# Fitting a nanobody to a Streptomyces CdiI protein

The surface this nanobody covered was mostly helical, a patch of aromatic and aliphatic side chains set among polar and acidic ones, with a few loop residues alongside. It belonged to a CdiI immunity protein domain-containing protein from Streptomyces, and the sequence used may be a single domain of it. Every structure and every effect on binding described here was computed, and none was measured.

Target sequence: MNQQEVQALLDLIHLDGRVDDLAAAARSASGGRIDEVAHLSPERAIGVLDKFLSGSVSARELTEWAEVVHSLDTIGVTEEHEDLLIQLLFEISTPELFYEISAETCSRWIARLRQAIS

Starting nanobody: EVQLLESGGGLVQPGGSLRLSCAASGFILENYVLSWVRQAPGKGPEWVSGIGVENNKPYYAASVKGRFTISRDNSKNTLYLQMNSLRAEDTAVYYCARHENGNDSDEDPPRGQGTLVTVSS

A model of the two together, with the target as the first chain:
Amino acid sequence: MNQQEVQALLDLIHLDGRVDDLAAAARSASGGRIDEVAHLSPERAIGVLDKFLSGSVSARELTEWAEVVHSLDTIGVTEEHEDLLIQLLFEISTPELFYEISAETCSRWIARLRQAIS
Amino acid sequence: EVQLLESGGGLVQPGGSLRLSCAASGFILENYVLSWVRQAPGKGPEWVSGIGVENNKPYYAASVKGRFTISRDNSKNTLYLQMNSLRAEDTAVYYCARHENGNDSDEDPPRGQGTLVTVSS
């Protein structure tokens, strides 16, 4: 996978832009590949949750981010925190099963993620 | 009509095994991220295991890793959970869940009644 393709995955992971555009670029870069090339870390997840808390992204955009990141085989999670990060992605992407996306739920996740890396 | 039908639960002794099935209808199972979710009496839902769209990469909650195996058979449109080395804390109603490919599907919870797994001596 070339450098431009890896950057498209990283831009999605960081949610650096409009989620619809980032998702399209990341899907194109993945191209049906199954090898993990880029990874969500607790620090990167905290950064995205902070964008929600600051008002930079909506609950809907955060849910879509989690859906796309979880759906792409070229995006993995860091091995040291695999269970926690996958739980985050699944819960944020399916609020109808768990809880509404809110400042309270995102703050709780940030605290869990900070504890895991402390 | 989209439906998920769980089966295969039952009463089992600690250390025993069960295989759960989730038959999907009304959609093509291989196009979605899928998970098993469980809910013990008086507790909130707990994610158990998930599987990716194309690579069949499995993921597991820490509490079940090494004991449970998720898989799917796309020709039968069915998701499976092989549960080994069962423990009392695995007692719950188990549901399969479909993760949306994009935004704005409705707020569908796990379909059907789920399947009860009881682990007791």
């Amino acid at each position: 996978m070339n450098q431009q393709e890896v950057q498209a995955l990283l831009d999605l992971i960081h949610l650096d832009g409009r989620v619809d555009d980032l998702a399209a670029a990341a899907r194109s870069a993945s191209g049906g590949r199954i090898d993990e090339v880029a990874h969500l870390s607790p620090e990167r997840a905290i950064g995205v949750l902070d964008k929600f808390l600051s008002g930079s992204v909506s609950a809907r955009e955060l849910t879509e981010w989690a859906e796309v990141v979880h759906s792409l085989d070229t995006i993995g999670v860091t091995e040291e925190h695999e269970d926690l990060l996958i739980q985050l992605l699944f819960e944020i992407s399916t609020p109808e099963l768990f809880y509404e996306i809110s400042a309270e739920t995102c703050s709780r996740w940030i605290a869990r993620l900070r504890q895991a890396i402390s | 009509e989209v439906q998920l039908l769980e089966s295969g639960g039952g009463l089992v002794q600690p250390g025993g095994s069960l295989r759960l099935s989730c038959a999907a209808s009304g959609f093509i199972l291989e196009n979605y991220v899928l998970s098993w979710v469980r809910q013990a009496p008086g507790k909130g839902p707990e994610w158990v295991s998930g599987i990716g769209v194309e690579n069949n990469k499995p993921y597991y909650a820490a509490s079940v890793k090494g004991r449970f195996t998720i898989s799917r058979d796309n020709s039968k449109n069915t998701l499976y959970l092989q549960m080994n080395s069962l423990r009392a804390e695995d007692t719950a109603v188990y549901y399969c869940a479909r993760h949306e490919n994009g935004n704005d599907s409705d707020e569908d919870p796990p379909r059907g009644q789920g399947t009860l797994v009881t682990v007791s001596s």

Residues are numbered sequentially along each chain, without an antibody numbering scheme. In the starting model, the nanobody's framework covered the hydrophobic part of the site: Val37 and Pro45 lay against target Phe98, and Trp47 against target Ile86, Gln87 and Phe90. Its three binding loops, CDR1 to CDR3, reached target residues including Glu36, His70 and Ser93. Each round edited the best nanobody so far, called the working design, and was compared with it.

## Round 1: Position 102

Valine went in place of Gly102, a CDR3 residue that only grazed target Glu67. The edit was expected to reduce affinity and was set aside. The variant could not be placed reliably on the target, so no contacts explained the loss.

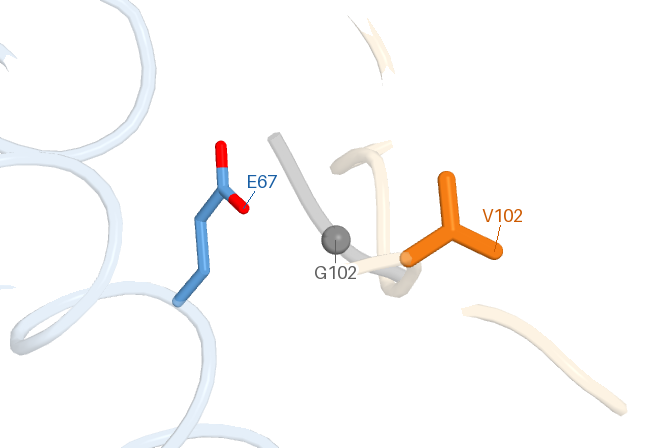
Valine in place of Gly102 near target Glu67, with the old residue in gray, the new one in orange and the target's residues in blue. Throughout, dashed lines are the polar contacts of just the one model drawn; a bond that most other predictions lack is treated as absent in the text.

## Round 2: Position 33

This round put proline in place of Val33, which rested against target His70 from CDR1. The change was expected to enhance affinity greatly, and the variant became the working design.

Pro33 still lay against His70, and the differences appeared elsewhere. Binder His99 gained packing with target His70 and lost it with Thr94, while binder Trp47 left target Ile86. Proline restricts the backbone, so it may have helped by settling the loops around His70.

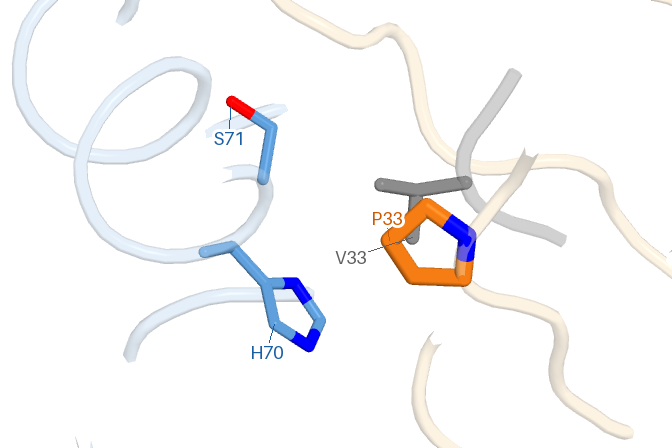
Proline in place of Val33, beside target His70 and Ser71.

## Round 3: Position 35

Ser35 in CDR1 touched the ring of target Phe90. With glycine in place of Ser35, predicted affinity stayed about level, and the serine was kept. Glycine, having no side chain, only brushed Phe90, which suggested that the serine's contact contributed little.

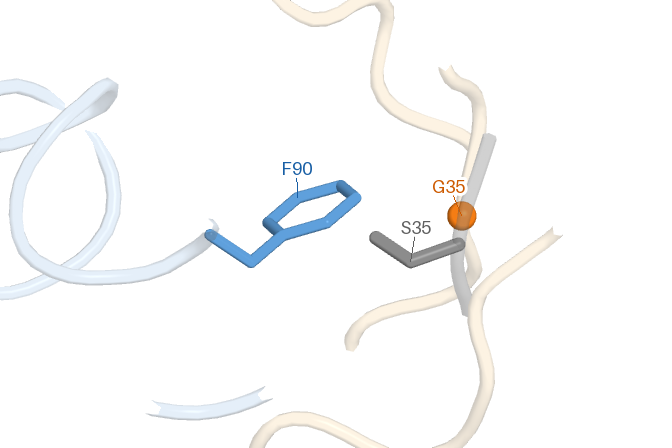
Glycine in place of Ser35, next to target Phe90.

## Round 4: Position 99

Glutamine went in place of His99 in CDR3. The histidine had sat among target Glu67, His70, Phe90 and Ser93, hydrogen bonding to His70 and Ser93. Expected to enhance affinity, this edit joined Pro33 in the working design.

Gln99 kept those hydrogen bonds, stayed against Phe90 and added a hydrogen bond to the backbone of Glu67. A flexible side chain ending in an amide can both donate and accept hydrogen bonds, and it probably reached these partners more easily than a rigid ring.

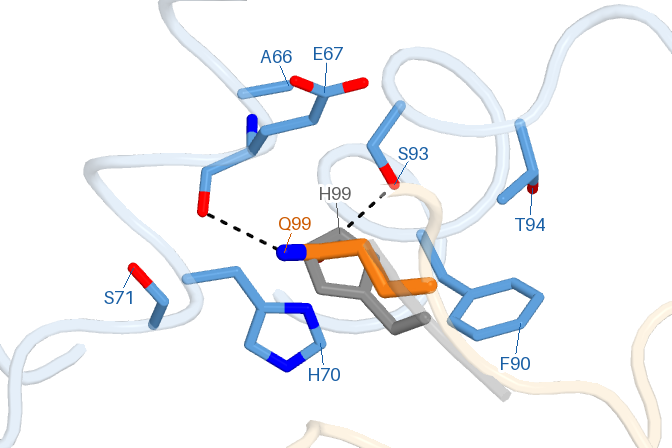
Glutamine in place of His99, among target residues including Glu67, His70, Phe90 and Ser93.

## Round 5: Positions 54 and 59

Two CDR2 edits came together: asparagine in place of Glu54 and tryptophan in place of Tyr59. Glu54 had pressed against the like-charged target Asp73, and Tyr59 had lain across target Glu82, Asp83 and Ile86. The pair was expected to reduce affinity, and neither edit was kept.

Asn54 hydrogen bonded to Asp73, and Trp59 extended the tyrosine's contacts to target His70. However, binder Gln99 lost its hydrogen bond to His70. The larger ring may have disturbed that arrangement, although the effects of the two edits could not be separated.

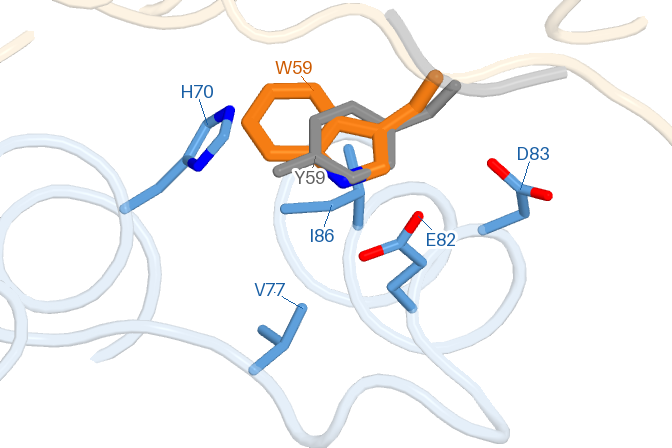
Tryptophan in place of Tyr59, with target His70, Val77, Glu82, Asp83 and Ile86.

## Round 6: Position 102

Valine in place of Gly102 was tried again, now alongside Pro33 and Gln99. The glycine still made only glancing contact with target Glu67. This time affinity was expected to hold roughly steady, and the working design kept its glycine.

Val102 lay against target Glu64 and Glu67 without evident benefit. The contrast with round 1 suggested that the cost of an edit depended on the rest of the binder.

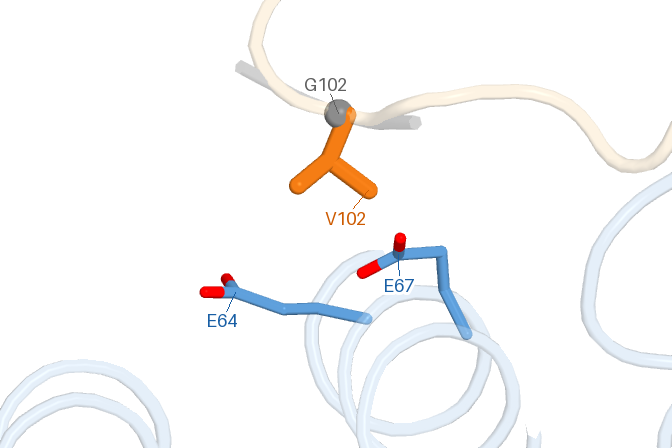
Valine in place of Gly102, beside target Glu64 and Glu67.

## Round 7: Position 59

Next came valine in place of Tyr59, whose ring covered target Glu82, Asp83 and Ile86. A large reduction in affinity was predicted, so the tyrosine stayed.

The modelling gave no trustworthy binding arrangement for this variant. A short, branched side chain plausibly could not span the stretch of helix that the ring had covered.

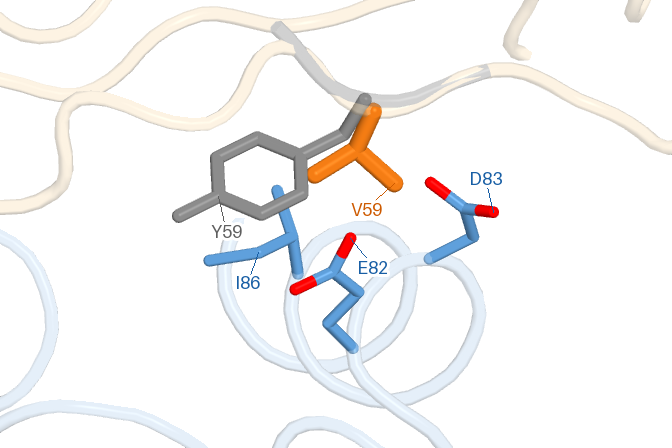
Valine in place of Tyr59, with the variant laid onto the earlier design's pose near target Glu82, Asp83 and Ile86.

## Round 8: Position 57

Lys57 in CDR2 formed a salt bridge with target Glu82. Histidine in place of Lys57 was expected to leave affinity much as it was, and was not carried forward. His57 leaned on Glu82 and hydrogen bonded to it, apparently a fair exchange for the charge pair.

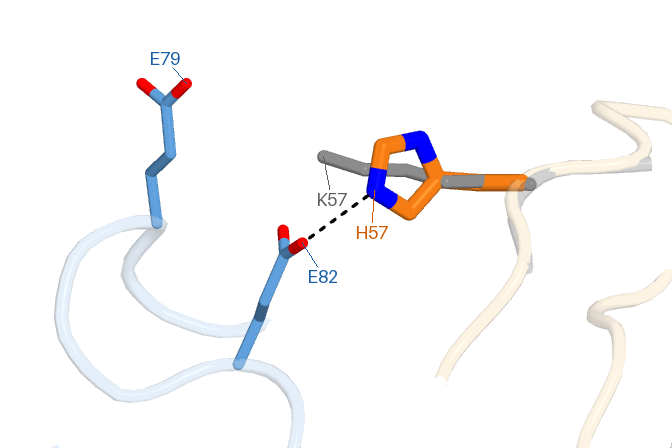
Histidine in place of Lys57, near target Glu79 and Glu82.

## Round 9: Positions 55 and 59

This variant had tyrosine in place of Asn55 and histidine in place of Tyr59, both in CDR2. Asn55 had skimmed target Glu36, while Tyr59 rested on target Glu82, Asp83 and Ile86. Together the edits were expected to reduce affinity sharply, and both were dropped.

Tyr55 found no lasting partner. His59 kept the tyrosine's neighbours and added a hydrogen bond to Asp83, so the contacts did not explain the loss. A smaller, more polar ring may have suited Ile86 poorly, but either edit could have been responsible.

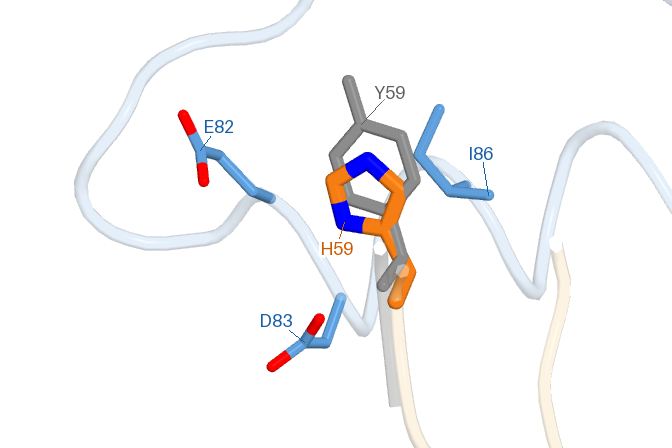
Histidine in place of Tyr59, with target Glu82, Asp83 and Ile86.

## Round 10: Position 54

Tyrosine went in place of Glu54, the acidic residue lying against target Asp73. Predicted affinity hardly moved, and the working design was unchanged. Tyr54 still touched Asp73, now without a negative charge, so removing that repulsion did not seem sufficient for a gain.

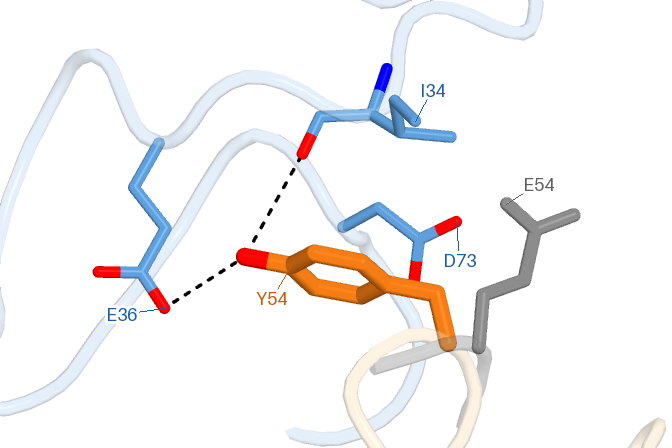
Tyrosine in place of Glu54, near target Ile34, Glu36 and Asp73.

## Round 11: Position 99

Here the edit was tyrosine in place of Gln99, which hydrogen bonded to target His70, Ser93 and the backbone of Glu67, and also touched Phe90. It was expected to reduce affinity greatly, and glutamine remained.

Tyr99 lay against His70 and Phe90 but made none of those hydrogen bonds. Glutamine had ranked above histidine, and tyrosine now fell far below glutamine, consistent with a site that rewarded well-placed polar groups over aromatic bulk.

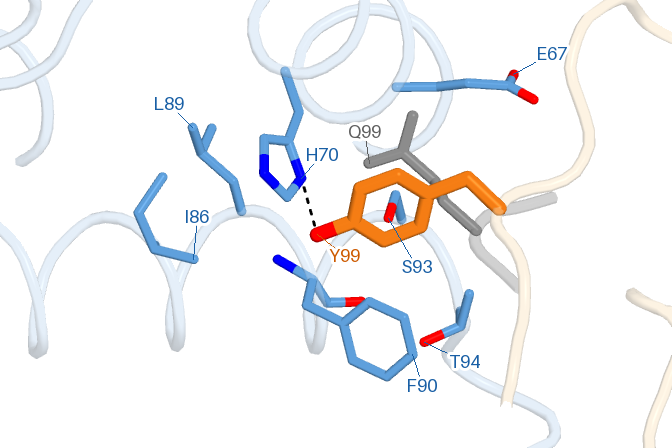
Tyrosine in place of Gln99, among target residues including Glu67, His70, Phe90 and Ser93.

## Round 12: Positions 54 and 104

Lysine in place of Glu54 was paired with serine in place of Asp104. Glu54 still sat against target Asp73. Asp104 in CDR3 had formed a salt bridge with target Arg60 at the start, but by now had no consistent partner. The combination was expected to enhance affinity, and both edits entered the working design.

Lys54 made a backbone hydrogen bond with Asp73, while Ser104 remained unengaged. Binder Lys57 also switched its salt bridge from target Glu82 to Glu36. Removing two negative charges and adding a positive one probably suited this acidic surface, though neither edit could be credited alone.

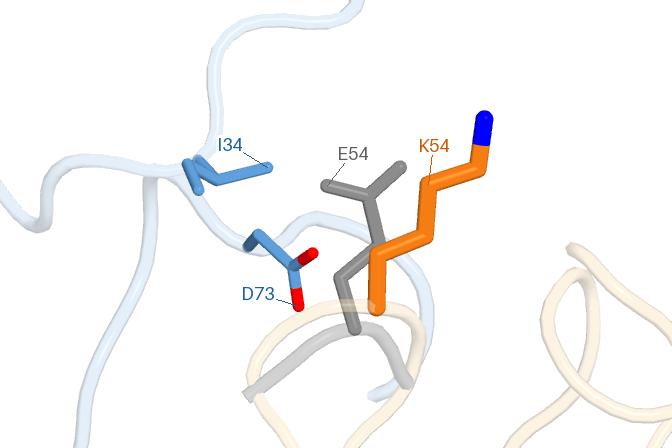
Lysine in place of Glu54, beside target Ile34 and Asp73.

## Round 13: Position 33

Valine in place of Pro33 restored the starting residue where proline touched target His70. Little change in affinity was expected, and the proline was retained.

Val33 contacted target His70, Ser71 and Phe90. Binder Trp47 regained target Ile86 and binder Pro110 met target Leu97, but binder Pro109 left target Thr94 and Glu96, and binder Glu100 approached the like-charged Glu96. These shifts may have cancelled out. Proline's large advantage in round 2 seemed to depend on the sequence around it.

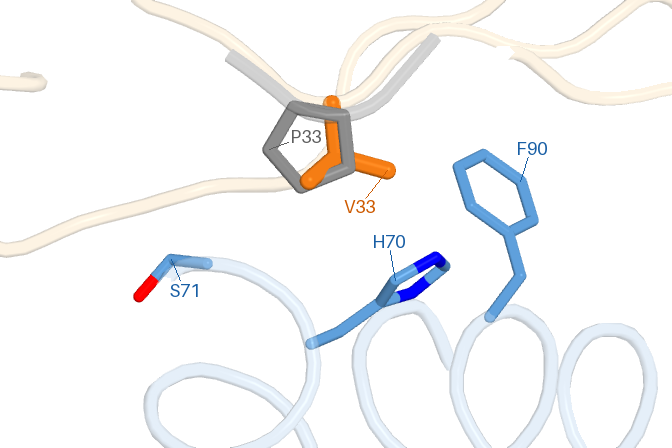
Valine in place of Pro33, with target His70, Ser71 and Phe90.

## Round 14: Positions 59 and 109

This round combined aspartate in place of Tyr59 with leucine in place of Pro109. The tyrosine had rested on target Glu82 and Ile86, and the CDR3 proline on target Thr94 and Glu96. Predicted affinity fell steeply, and the working design stood.

No dependable model of the complex emerged. Aspartate would have traded a ring for a negative charge beside acidic target residues, and leucine might have loosened CDR3, but both explanations remained conjecture.

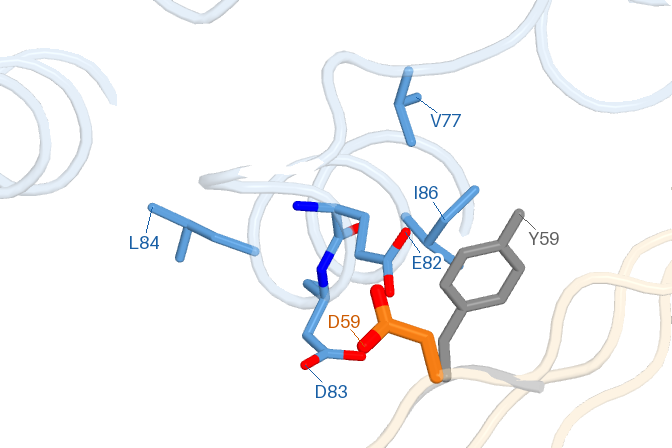
Aspartate in place of Tyr59, with the variant laid onto the earlier design's pose near target residues including Glu82, Asp83 and Ile86.

## Round 15: Positions 53 and 97

Tyrosine went in place of Val53, which met target Ser71 from CDR2, and valine in place of Ala97, which met target Phe90 from CDR3. The two were expected to reduce affinity by a wide margin and were discarded.

Both new residues kept those partners. Tyr53 also reached target Asp73, and binder Val37 picked up target Phe90 and Leu97. Meanwhile, binder Gln99 lost its packing against target Glu67, and binder Arg111 came away from Leu97. Extra bulk at either position may have shifted how the nanobody sat.

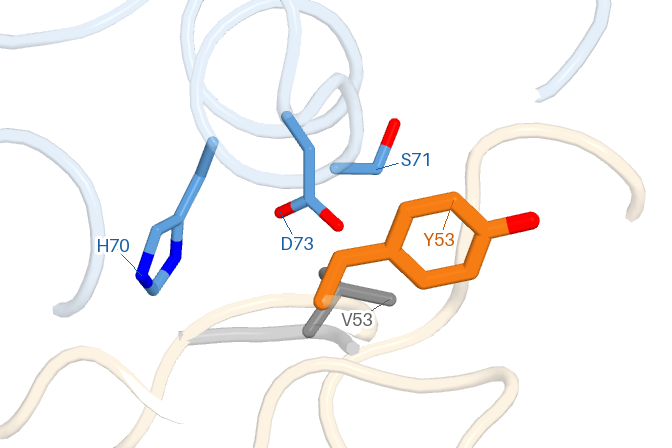
Tyrosine in place of Val53, near target His70, Ser71 and Asp73.

## Round 16: Position 55

Arginine was tried in place of Asn55, which lightly touched target Glu36 and Asp73. Affinity was expected to stay about the same, so the asparagine remained.

Arg55 formed a salt bridge with Glu36 and a hydrogen bond to the backbone of target Ile34, while binder Lys57 regained its salt bridge with target Glu82. The cost of ordering a long side chain and stripping away its water may have offset these attractions.

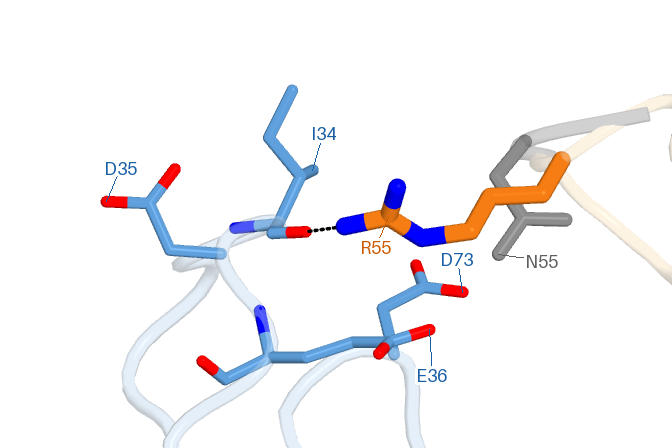
Arginine in place of Asn55, with target Ile34, Asp35, Glu36 and Asp73.

## Round 17: Position 101

Serine went in place of Asn101, a CDR3 residue in marginal contact with target Arg27 and Ser71. The edit made no appreciable difference to predicted affinity and was not adopted.

Ser101 just reached target Glu67. Binder Gly102 gained a backbone hydrogen bond to that residue, while binder Glu100 moved near the like-charged target Glu96, possibly balancing a small gain with a small penalty.

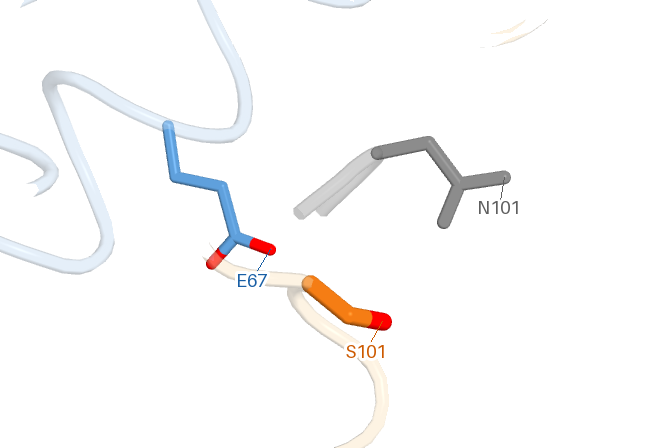
Serine in place of Asn101 near target Glu67, with the old binder laid onto the new pose.

## What this target wants from a binder

The best design overall came from round 12. It carried Pro33, Lys54, Gln99 and Ser104, which together were expected to enhance affinity greatly over the start, and its interface was predicted with confidence.

Final nanobody: EVQLLESGGGLVQPGGSLRLSCAASGFILENYPLSWVRQAPGKGPEWVSGIGVKNNKPYYAASVKGRFTISRDNSKNTLYLQMNSLRAEDTAVYYCARQENGNSSDEDPPRGQGTLVTVSS

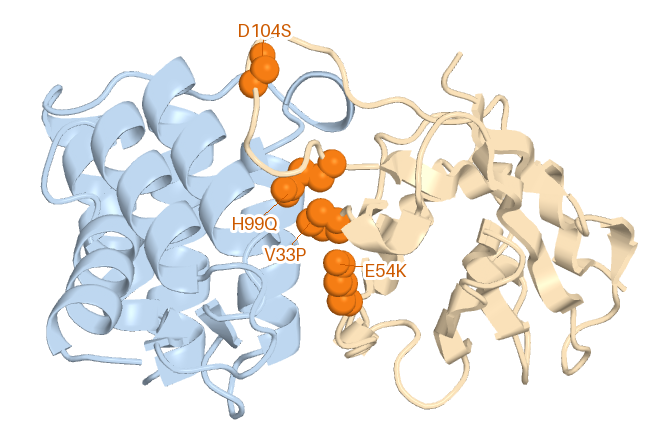
The whole final complex, with the target in pale blue, the binder in pale orange and the side chains that differ from the start as orange spheres.

The clearest predicted preferences lay at binder positions 99 and 59. At 99, the predictions favored glutamine, whose amide could hydrogen bond among target Glu67, His70 and Ser93. At 59, they favored tyrosine over target Glu82 and Ile86. Every variant that replaced it ranked lower, although only valine was tested alone.

Around these, binder Val37, Pro45, Trp47 and Ala97 covered the patch formed by target Phe90 and Phe98, though the three framework residues were never varied. Against target His70, the predictions favored proline at binder position 33 early on, with valine doing about as well in the final sequence. They also favored a less acidic binder, with Lys54 and Ser104 as a pair, while binder Lys57 and Lys65 formed salt bridges with target Glu36 and Asp83, respectively.

The predictions argued against losing the tyrosine at 59, placing one at 99, or enlarging positions 53 and 97 together. New contacts at binder positions 55, 57 and 102 brought no predicted gain, so preserving the fit of Tyr59 and Gln99 appeared to matter more than adding interactions around them.